# Replacements in an antibody Fv designed against a DUF302 domain-containing protein

Target, a DUF302 domain-containing protein from Polyangiaceae: MKEHNRLRIERLTARYARRIEETRPTAEAEFLREFDALRERVLRPQMEEFAGELRKAGHAPRLVFDEGHGRPSIELALGLREATATRNVVGFCVIRWTGYPLQVLAYLEVNPTPFDLDRFARPADVSPERVEQLLVEAIEQILVCNAP

Starting Fv, with each chain numbered sequentially: VH: QVQLVQSGAEVKKPGSSVKVSCKASGGTFSNYAIGWVRQAPGQGLEWVGSVVPISGTANYARKFQGRVTITADKSSNIAYMELTSLRFEDTAVYYCARGLPNPDEDYQDIDLSPLEVWGQGTTVTVSS VL: QSALTQPPSASGSPGQSVTISCTGTYNSKAFGDFVSWYQQHAGKVPKLMIFEVSKRPSGVPDRFSGSKSGNTASLTVSGLQAEDEADYYCSSISLAHPYIVFGGGTKLTVL

In silico complex, binder last:
């Protein structure tokens, strides 16, 4: 084998291996780790607190992770008493929209309408105060839409 | 420059299925989302669903979930929309449309780009 | 399913400006960043006029402009011409359950 062909194959093979190992950019991996931290330190504890209040009122709330999008997420499914076969959730997920940077999306879904509540450029932009406000607003909206 | 040419009009009975094709000529689907939008007689525009041809990922409006399948064959530049269990209210013109270009050839996720290039429409009539 | 509310009609005389509104049913901070506007003449296919609130595709005259404030987006057609008579649809997106939503449309009449 001629030397220049060996070098060419070495460069092509290295490029191929990097593409296989790099399913995501380094900045993307950092974003996802930051979201995981946000989820465990802020989102999950606050959602569990609201779930406790919903249980006291006789509902069957659940926390659901990584639901339906193939992306990191956490949802509080309200599990409303006397509501059936309807999706009543408030959640946070990572979105990757082509041509745009990664974002955190806060959303609700009620009967069966989804709504985007807020978008955040970084997980660090999601404050505990904003999370409480979003959860209250979404739960109120869901309860109003499901009122007998 | 690019044109989207759809298959011809269809007359179907309730409970049957329809499959509409959409072919790009003078261009490609490879870096674009393909959306399907319908318009019932005298009514407005209604999104049915979209597909990202690179990944094959499709997203559907909830009212069509379970009845619609949207696919794309990027090698032939043909997209398809199949709607099953047809009802009278499915009578509409069905448009395919190609979104604004995406400069990232490796994208695989959501693409809800604005719909720039529209096909001529395919009239689907559901009658007994 | 998410409702975008448009007035059913609007009108103006040649040379005037007309503004068409598009209001989201649920007020949220995420509304309106991805609002688009489509023009549809009778019997014709829709045409993209505005995207991302205020951007014009190539070939759309600058007398078509878009803006937003709060949960209301607006399309303004200045220097109104007879050929501007058409139906106008706003659209937006939801990224939670990825989908595109359209407003009910506004019939613009040039008097």
């Amino acid at each position: 084998m001629k030397e220049h062909n060996r070098l060419r194959i070495e460069r092509l093979t290295a490029r191929y291996a990097r593409r296989i190992e790099e399913t995501r950019p380094t900045a993307e991996a950092e974003f996802l780790r930051e979201f995981d931290a946000l989820r465990e330190r802020v989102l999950r504890p606050q959602m569990e607190e609201f779930a406790g209040e919903l249980r006291k009122a006789g509902h069957a709330p659940r926390l659901v992770f990584d639901e339906g999008h193939g992306r990191p997420s956490i949802e509080l499914a309200l599990g409303l008493r006397e509501a059936t076969a309807t999706r009543n959730v408030v959640g946070f997920c990572v979105i990757r929209w082509t041509g745009y940077p990664l974002q955190v999306l806060a959303y609700l879904e009620v009967n069966p309408t989804p709504f985007d509540l807020d978008r955040f450029a970084r997980p660090a932009d999601v404050s505990p105060e904003r999370v409480e406000q979003l959860l209250v607003e979404a739960i109120e909206q869901i309860l109003v839409c499901n009122a007998p | 420059q690019v044109q989207l040419v759809q298959s011809g009009a269809e007359v179907k009975k309730p409970g049957s299925s329809v499959k509409v094709s959409c072919k790009a000529s003078g261009g490609t689907f490879s870096n674009y989302a393909i959306g399907w939008v319908r318009q019932a007689p005298g009514q407005g525009l209604e999104w049915v669903g979209s597909v990202v041809p690179i990944s094959g990922t499709a997203n559907y409006a909830r009212k069509f979930q379970g009845r619609v399948t949207i696919t794309a064959d990027k090698s032939s530049n043909i997209a398809y929309m199949e709607l099953t269990s047809l009802r009278f209210e499915d009578t509409a013109v069905y448009y395919c449309a190609r979104g604004l270009p995406n400069p990232d050839e490796d994208y695989q996720d959501i693409d809800l780009s604005p719909l720039e290039v529209w096909g001529q429409g395919t009239t689907v009539t559901v009658s007994s | 399913q998410s409702a975008l509310t448009q007035p059913p009609s609007a009108s103006g005389s040649p040379g005037q400006s007309v503004t068409i509104s598009c209001t989201g049913t649920y007020n949220s901070k995420a509304f309106g960043d991805f609002v688009s506007w489509y023009q549809q003449h009778a019997g014709k296919v829709p045409k993209l006029m505005i995207f991302e609130v205020s951007k014009r595709p190539s070939g759309v005259p600058d007398r078509f402009s878009g803006s937003k404030s709060g949960n209301t987006a607006s399309l303004t057609v200045s220097g109104l011409q007879a050929e501007d008579e058409a139906d106008y649809y706003c659209s937006s997106i939801s990224l939670a359950h990825p989908y595109i939503v359209f407003g009910g449309g506004t019939k613009l009449t040039v008097l």

All structures and effects described here were predicted computationally, and none was confirmed by experiment.

## Light-chain Y26L/S94D

Following Y26L/S94D, the Fv was predicted to bind far less tightly than the starting design, which remained the working design. In CDR-L1, Y26 had lain against target F115 and Q141 and hydrogen-bonded to the latter. In CDR-L3, S94 had hydrogen-bonded to target D116. The mutant could not be placed reliably, so its contacts were unknown. Loss of the tyrosine ring or repulsion between the new aspartate and target D116 may have contributed.

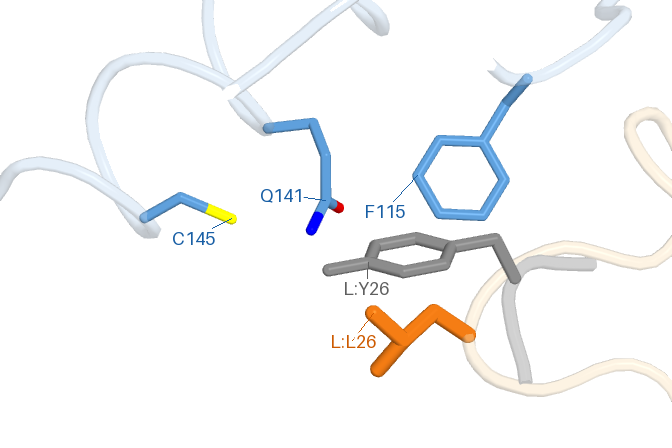
Light-chain Y26L overlaid on the earlier pose near target F115, Q141 and C145, with the old side chain gray, the new one orange and target residues blue. Dashes in these pictures mark polar contacts in a single prediction; a bond that most other predictions lack is treated as absent in the text.

## Light-chain S94F

S94F appeared to improve predicted binding and was carried forward. Phenylalanine gave up the hydrogen bond to target D116 but spread across target P114, F115 and D116. Covering this partly nonpolar stretch of strand was probably worth more than the serine's polar contact. Elsewhere, heavy-chain R62 came to rest against target R87, and heavy-chain D106 lost a salt bridge to target R19.

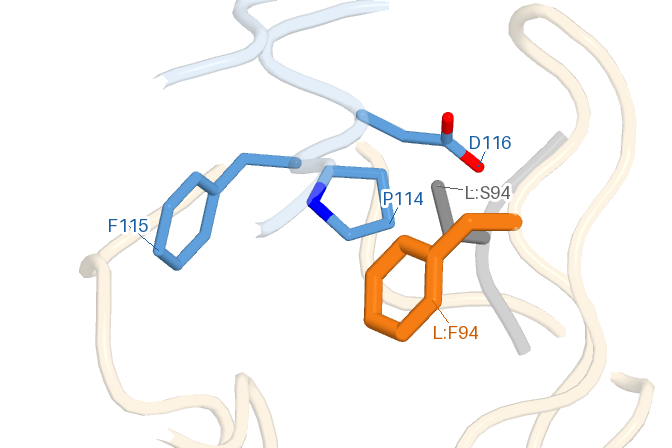
Light-chain S94F beside target P114, F115 and D116.

## Light-chain H97F/P98G

According to the prediction, the H97F/P98G mutant bound far better, and it became the working design. In CDR-L3, H97 had contacted target E67 and hydrogen-bonded to target R87, whereas F97 lay against target E67, G68 and Y107. P98 had only grazed target R71, and G98 made no lasting contact. A nonpolar ring may have suited the target tyrosine, and glycine may have freed the loop to position it, but the two effects were not separated.

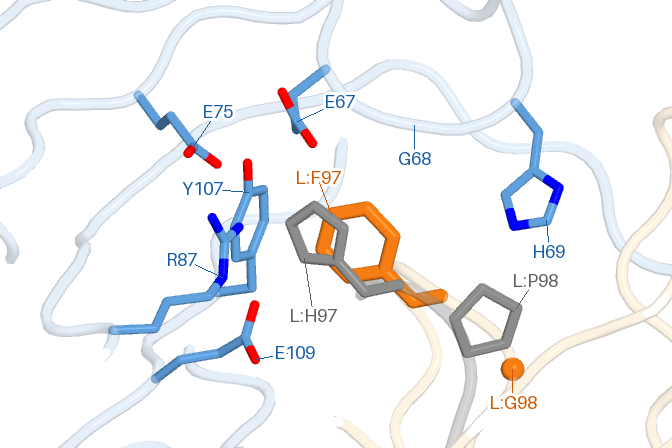
Light-chain H97F/P98G with target E67, G68, R87 and Y107.

## Heavy-chain Y107I/Q108G

Y107I/Q108G appeared to boost binding in the model, and both replacements were kept. Neither original CDR-H3 residue had engaged the target appreciably. In the mutant, the backbones of I107 and G108 hydrogen-bonded to target R96 and T98, respectively, while heavy-chain D106 and D109 gained backbone bonds to target G99 and R96. Because these bonds used the main chain, the pair probably helped by letting CDR-H3 settle along the target loop.

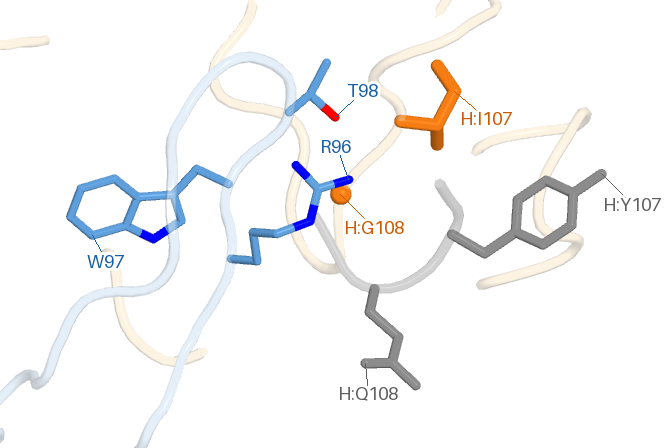
Heavy-chain Y107I/Q108G beside target R96, W97 and T98, with the old binder overlaid on the new pose.

## Heavy-chain L112R and light-chain Y99H

This mutant was classified as reducing predicted affinity and was set aside. Heavy-chain R112 kept the leucine's contact with target W97, reached target Y100 and hydrogen-bonded to the backbone of target T98. Light-chain Y99 had brushed target E109, while H99 had no stable partner. The pose shifted, and heavy-chain D106 lost its salt bridge to target R96 and its backbone bond to target G99. These losses may have outweighed the arginine's gains.

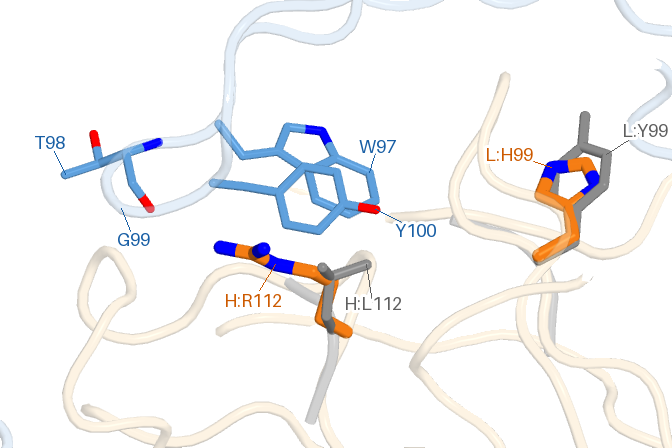
Heavy-chain L112R and light-chain Y99H with target W97, T98 and Y100, the old binder overlaid on the new pose.

## Heavy-chain I107Y and light-chain F94G

With these replacements, the Fv was expected to bind far less tightly, and neither was kept. The restored heavy-chain tyrosine lost the backbone bond to target R96 and only skimmed the target loop. Light-chain F94 had by then spanned target Y107, E109, P114, F115 and D116, whereas glycine scarcely reached D116. Both CDR3 loops therefore lost contacts, and either loss could have mattered.

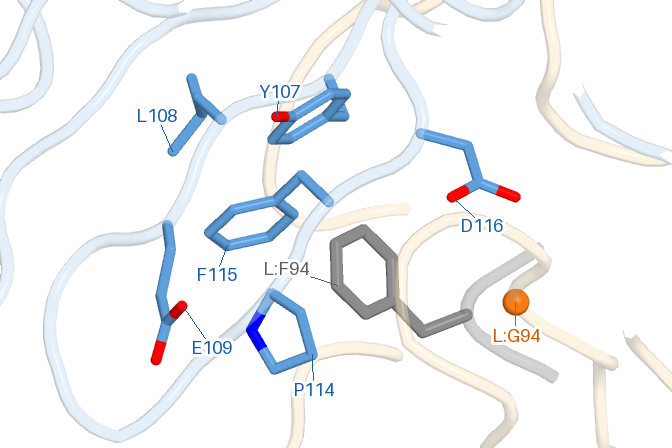
Light-chain F94G with target Y107, E109, P114, F115 and D116.

## Heavy-chain D106G and light-chain A96L

This pair appeared to impair predicted binding severely and was dropped. Heavy-chain G106 retained the backbone bond to target G99 but had no carboxylate to pair with target R96. Light-chain A96 had touched target Y107, and leucine extended this contact to target L105 and E109, adding a backbone bond to target D116. The pose also shifted. The lost salt bridge or the extra bulk in CDR-L3 could have been responsible.

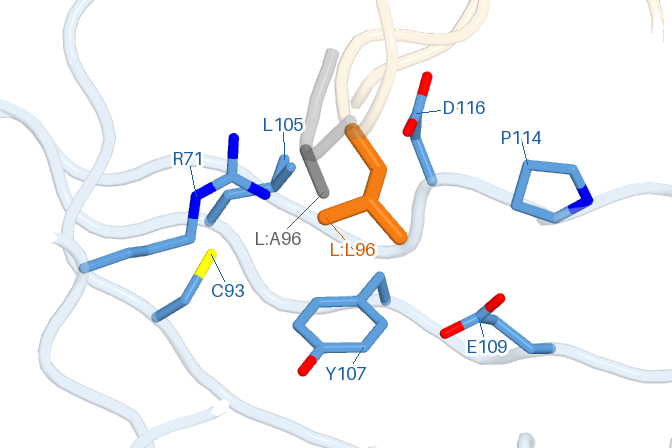
Light-chain A96L with target L105, Y107, E109 and D116.

## Heavy-chain G108Q and light-chain F97H

The prediction placed this double reversion far below the working design. Heavy-chain Q108 lost the backbone bond to target T98, and neighboring D106 lost its links to target R96 and G99. Light-chain H97 traded the phenylalanine's contacts with target H69 and Y107 for a hydrogen bond to target E109. That bond apparently did not offset the looser fit of CDR-H3 and the lost aromatic packing.

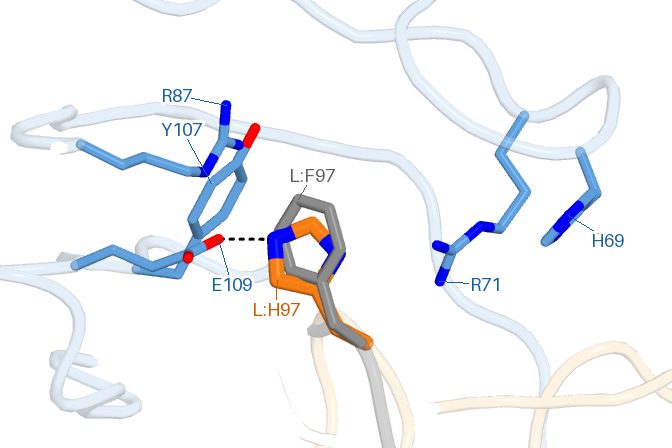
Light-chain F97H with target H69, Y107 and E109.

## Heavy-chain D106E

In the model, D106E appeared to compromise binding, so aspartate was retained. Glutamate preserved the charge but lost the salt bridge to target R96 and the backbone bond to target G99, making only glancing contact with T98 and G99. The extra methylene probably spoiled the geometry, suggesting that side-chain length mattered as well as charge.

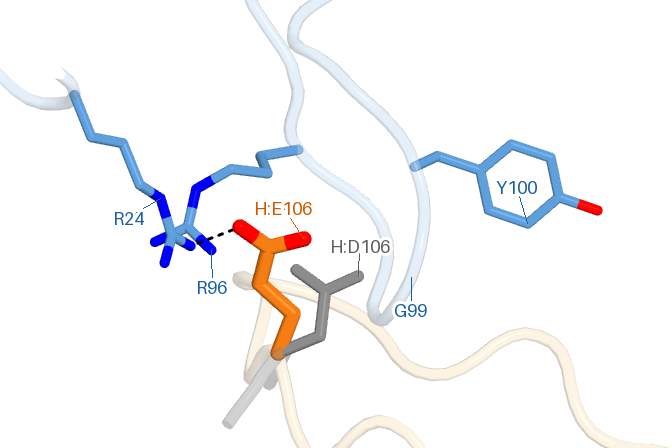
Heavy-chain D106E near target R96, G99 and Y100.

## Light-chain F94L

F94L was classified as strongly reducing predicted affinity and was not adopted. Leucine still met target P114 and D116 but no longer reached target Y107, E109 or F115. As the only replacement in this mutant, it suggested that hydrophobicity was insufficient and that the site favored the breadth of an aromatic ring.

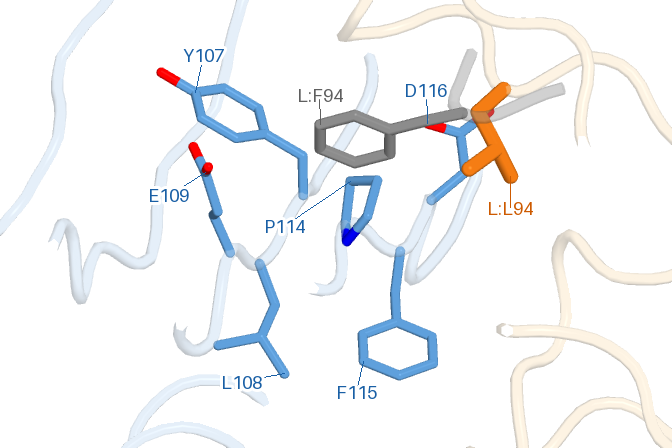
Light-chain F94L with target Y107, E109, P114, F115 and D116.

## Heavy-chain D109E and light-chain F97H

Following these replacements, computed binding was far weaker, and the working design was unchanged. Heavy-chain E109 kept the salt bridge to target R71 and the hydrogen bonds to target R96, but lost the aspartate's close packing against target R71, I95 and R96. Light-chain H97 left target H69 and only grazed target Y107 and E109. Poorer packing at either position could have explained the decline.

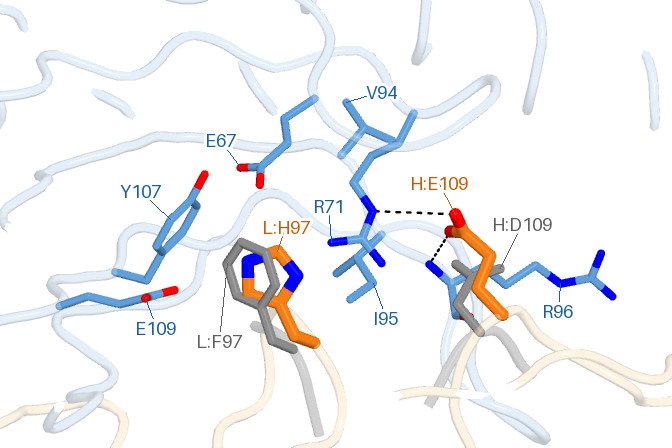
Heavy-chain D109E and light-chain F97H with target R71, I95, R96, Y107 and E109.

## Heavy-chain I107Y and light-chain F94A

This combination appeared to weaken modelled binding greatly and was discarded. Heavy-chain Y107 lost the backbone bond to target R96 and found no lasting contact. Light-chain A94 touched only target P114, its methyl group presumably too small to cover the surface that phenylalanine had occupied.

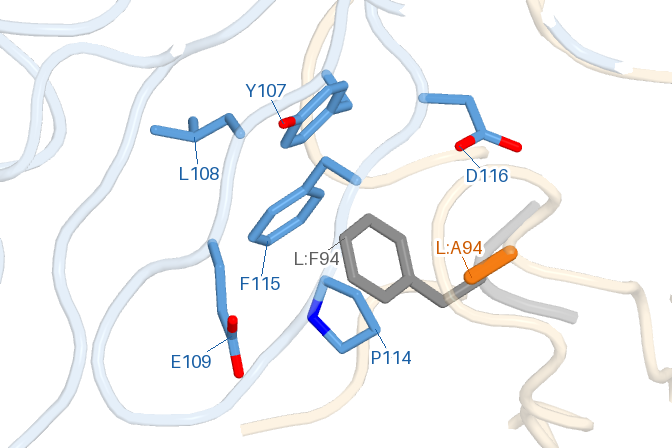
Light-chain F94A with target Y107, P114, F115 and D116.

## Light-chain F94D/F97H

According to the prediction, F94D/F97H bound far worse than the working design. D94 retained only the contact with target P114 and brought a negative charge to a site flanked by target E109 and D116. H97 hydrogen-bonded to target H69 and E109 but left target Y107. These polar contacts seemed a poor exchange for the two phenyl rings, which were retained.

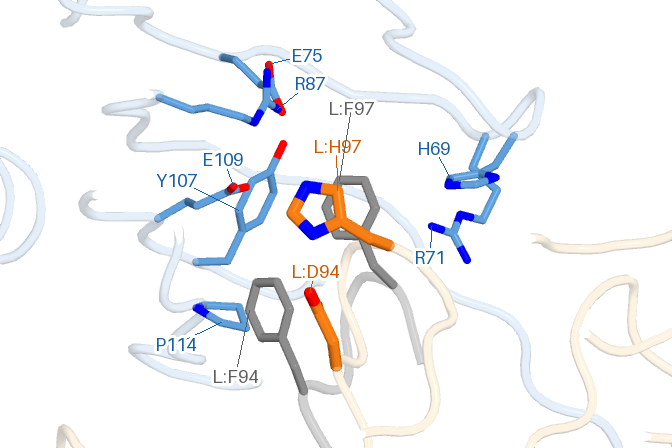
Light-chain F94D/F97H with target H69, Y107, E109 and P114.

## Light-chain Y26F/F94L

Y26F/F94L appeared to compromise predicted binding heavily and was not carried forward. F26 preserved the tyrosine's contacts with target F115, L117 and Q141, losing that with L108, while L94 touched only target P114. Since F94L alone had caused a large decline, the importance of the tyrosine hydroxyl remained unresolved.

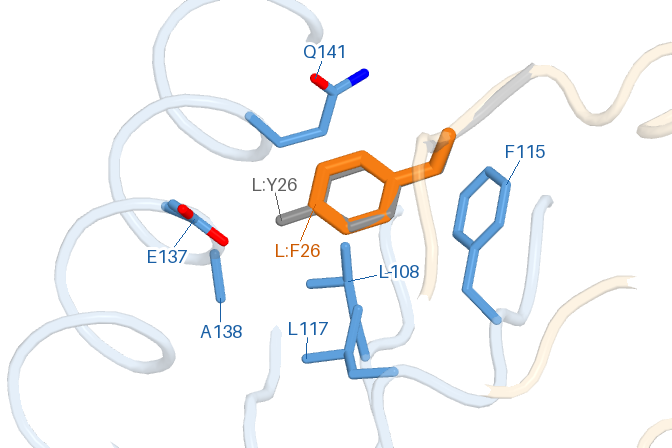
Light-chain Y26F with target L108, F115, L117 and Q141.

## Light-chain F94G

F94G was classed as sharply lowering computed affinity, and phenylalanine stayed. Glycine made only slight contact with target D116, and heavy-chain D106 also lost its links to target R96 and G99. Removing the ring was thus enough for a large decline without heavy-chain I107Y, possibly because it also helped to seat the rest of the Fv.

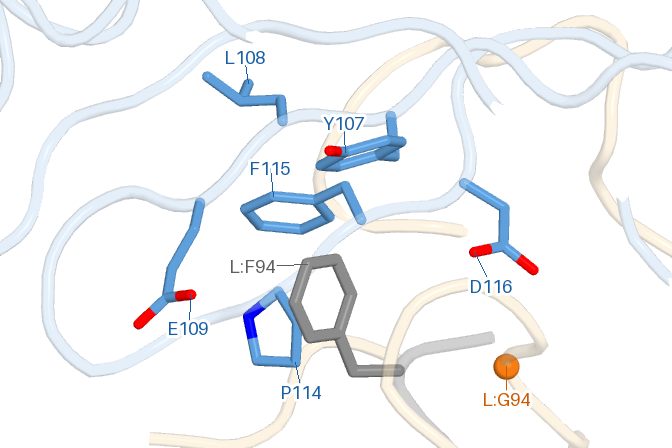
Light-chain F94G with target Y107, E109, P114, F115 and D116.

## Heavy-chain I110Y

With I110Y, the Fv was predicted to bind about as tightly as the working design, which was kept. Tyrosine preserved this CDR-H3 position's packing against target I95 and W97 and its backbone bonds to target T98. It also reached target H69, without evident benefit, so the position seemed to tolerate either bulky side chain.

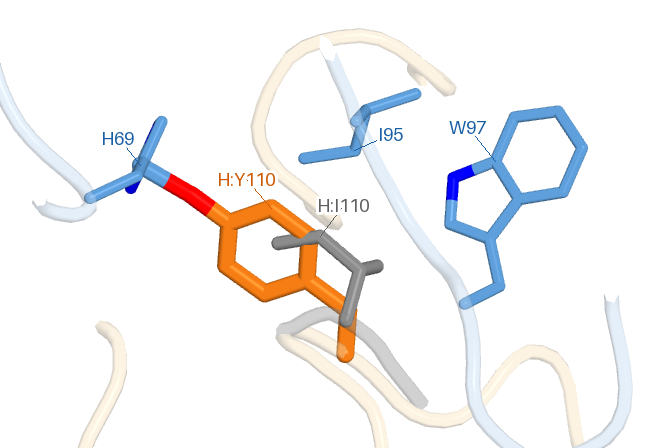
Heavy-chain I110Y with target H69, I95 and W97.

## Final design and features favored by the predictions

The best design carried light-chain S94F/H97F/P98G and heavy-chain Y107I/Q108G. It had a confidently modelled interface and was predicted to bind far better than the starting Fv.

Final sequence: VH: QVQLVQSGAEVKKPGSSVKVSCKASGGTFSNYAIGWVRQAPGQGLEWVGSVVPISGTANYARKFQGRVTITADKSSNIAYMELTSLRFEDTAVYYCARGLPNPDEDIGDIDLSPLEVWGQGTTVTVSS VL: QSALTQPPSASGSPGQSVTISCTGTYNSKAFGDFVSWYQQHAGKVPKLMIFEVSKRPSGVPDRFSGSKSGNTASLTVSGLQAEDEADYYCSSIFLAFGYIVFGGGTKLTVL

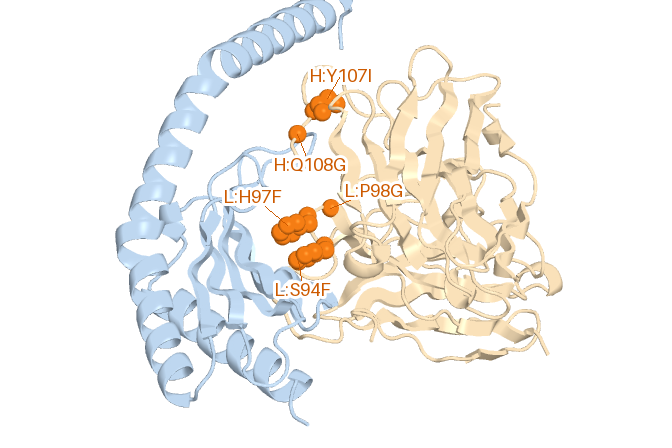
The final complex, with the target pale blue, the binder pale orange and side chains that differ from the start as orange spheres.

In the light chain, the predictions most clearly favored phenylalanine at 94, covering target Y107, E109 and P114 to D116. Glycine, leucine and serine each fared worse as the sole difference. Phenylalanine at 97, against target H69 and Y107, was favored over histidine together with glycine at 98, although neither was tested alone. Y26, against target F115 and Q141, was retained but also never varied alone.

In the heavy chain, the predictions favored a CDR-H3 whose backbone could follow target R96 to G99. This was obtained with isoleucine and glycine at 107 and 108, aspartates at 106 and 109 facing target R96 and R71, and isoleucine or tyrosine at 110 against target I95 and W97. They argued against shrinking light-chain F94, lengthening heavy-chain D106, or adding contacts at the expense of the fit of CDR-H3.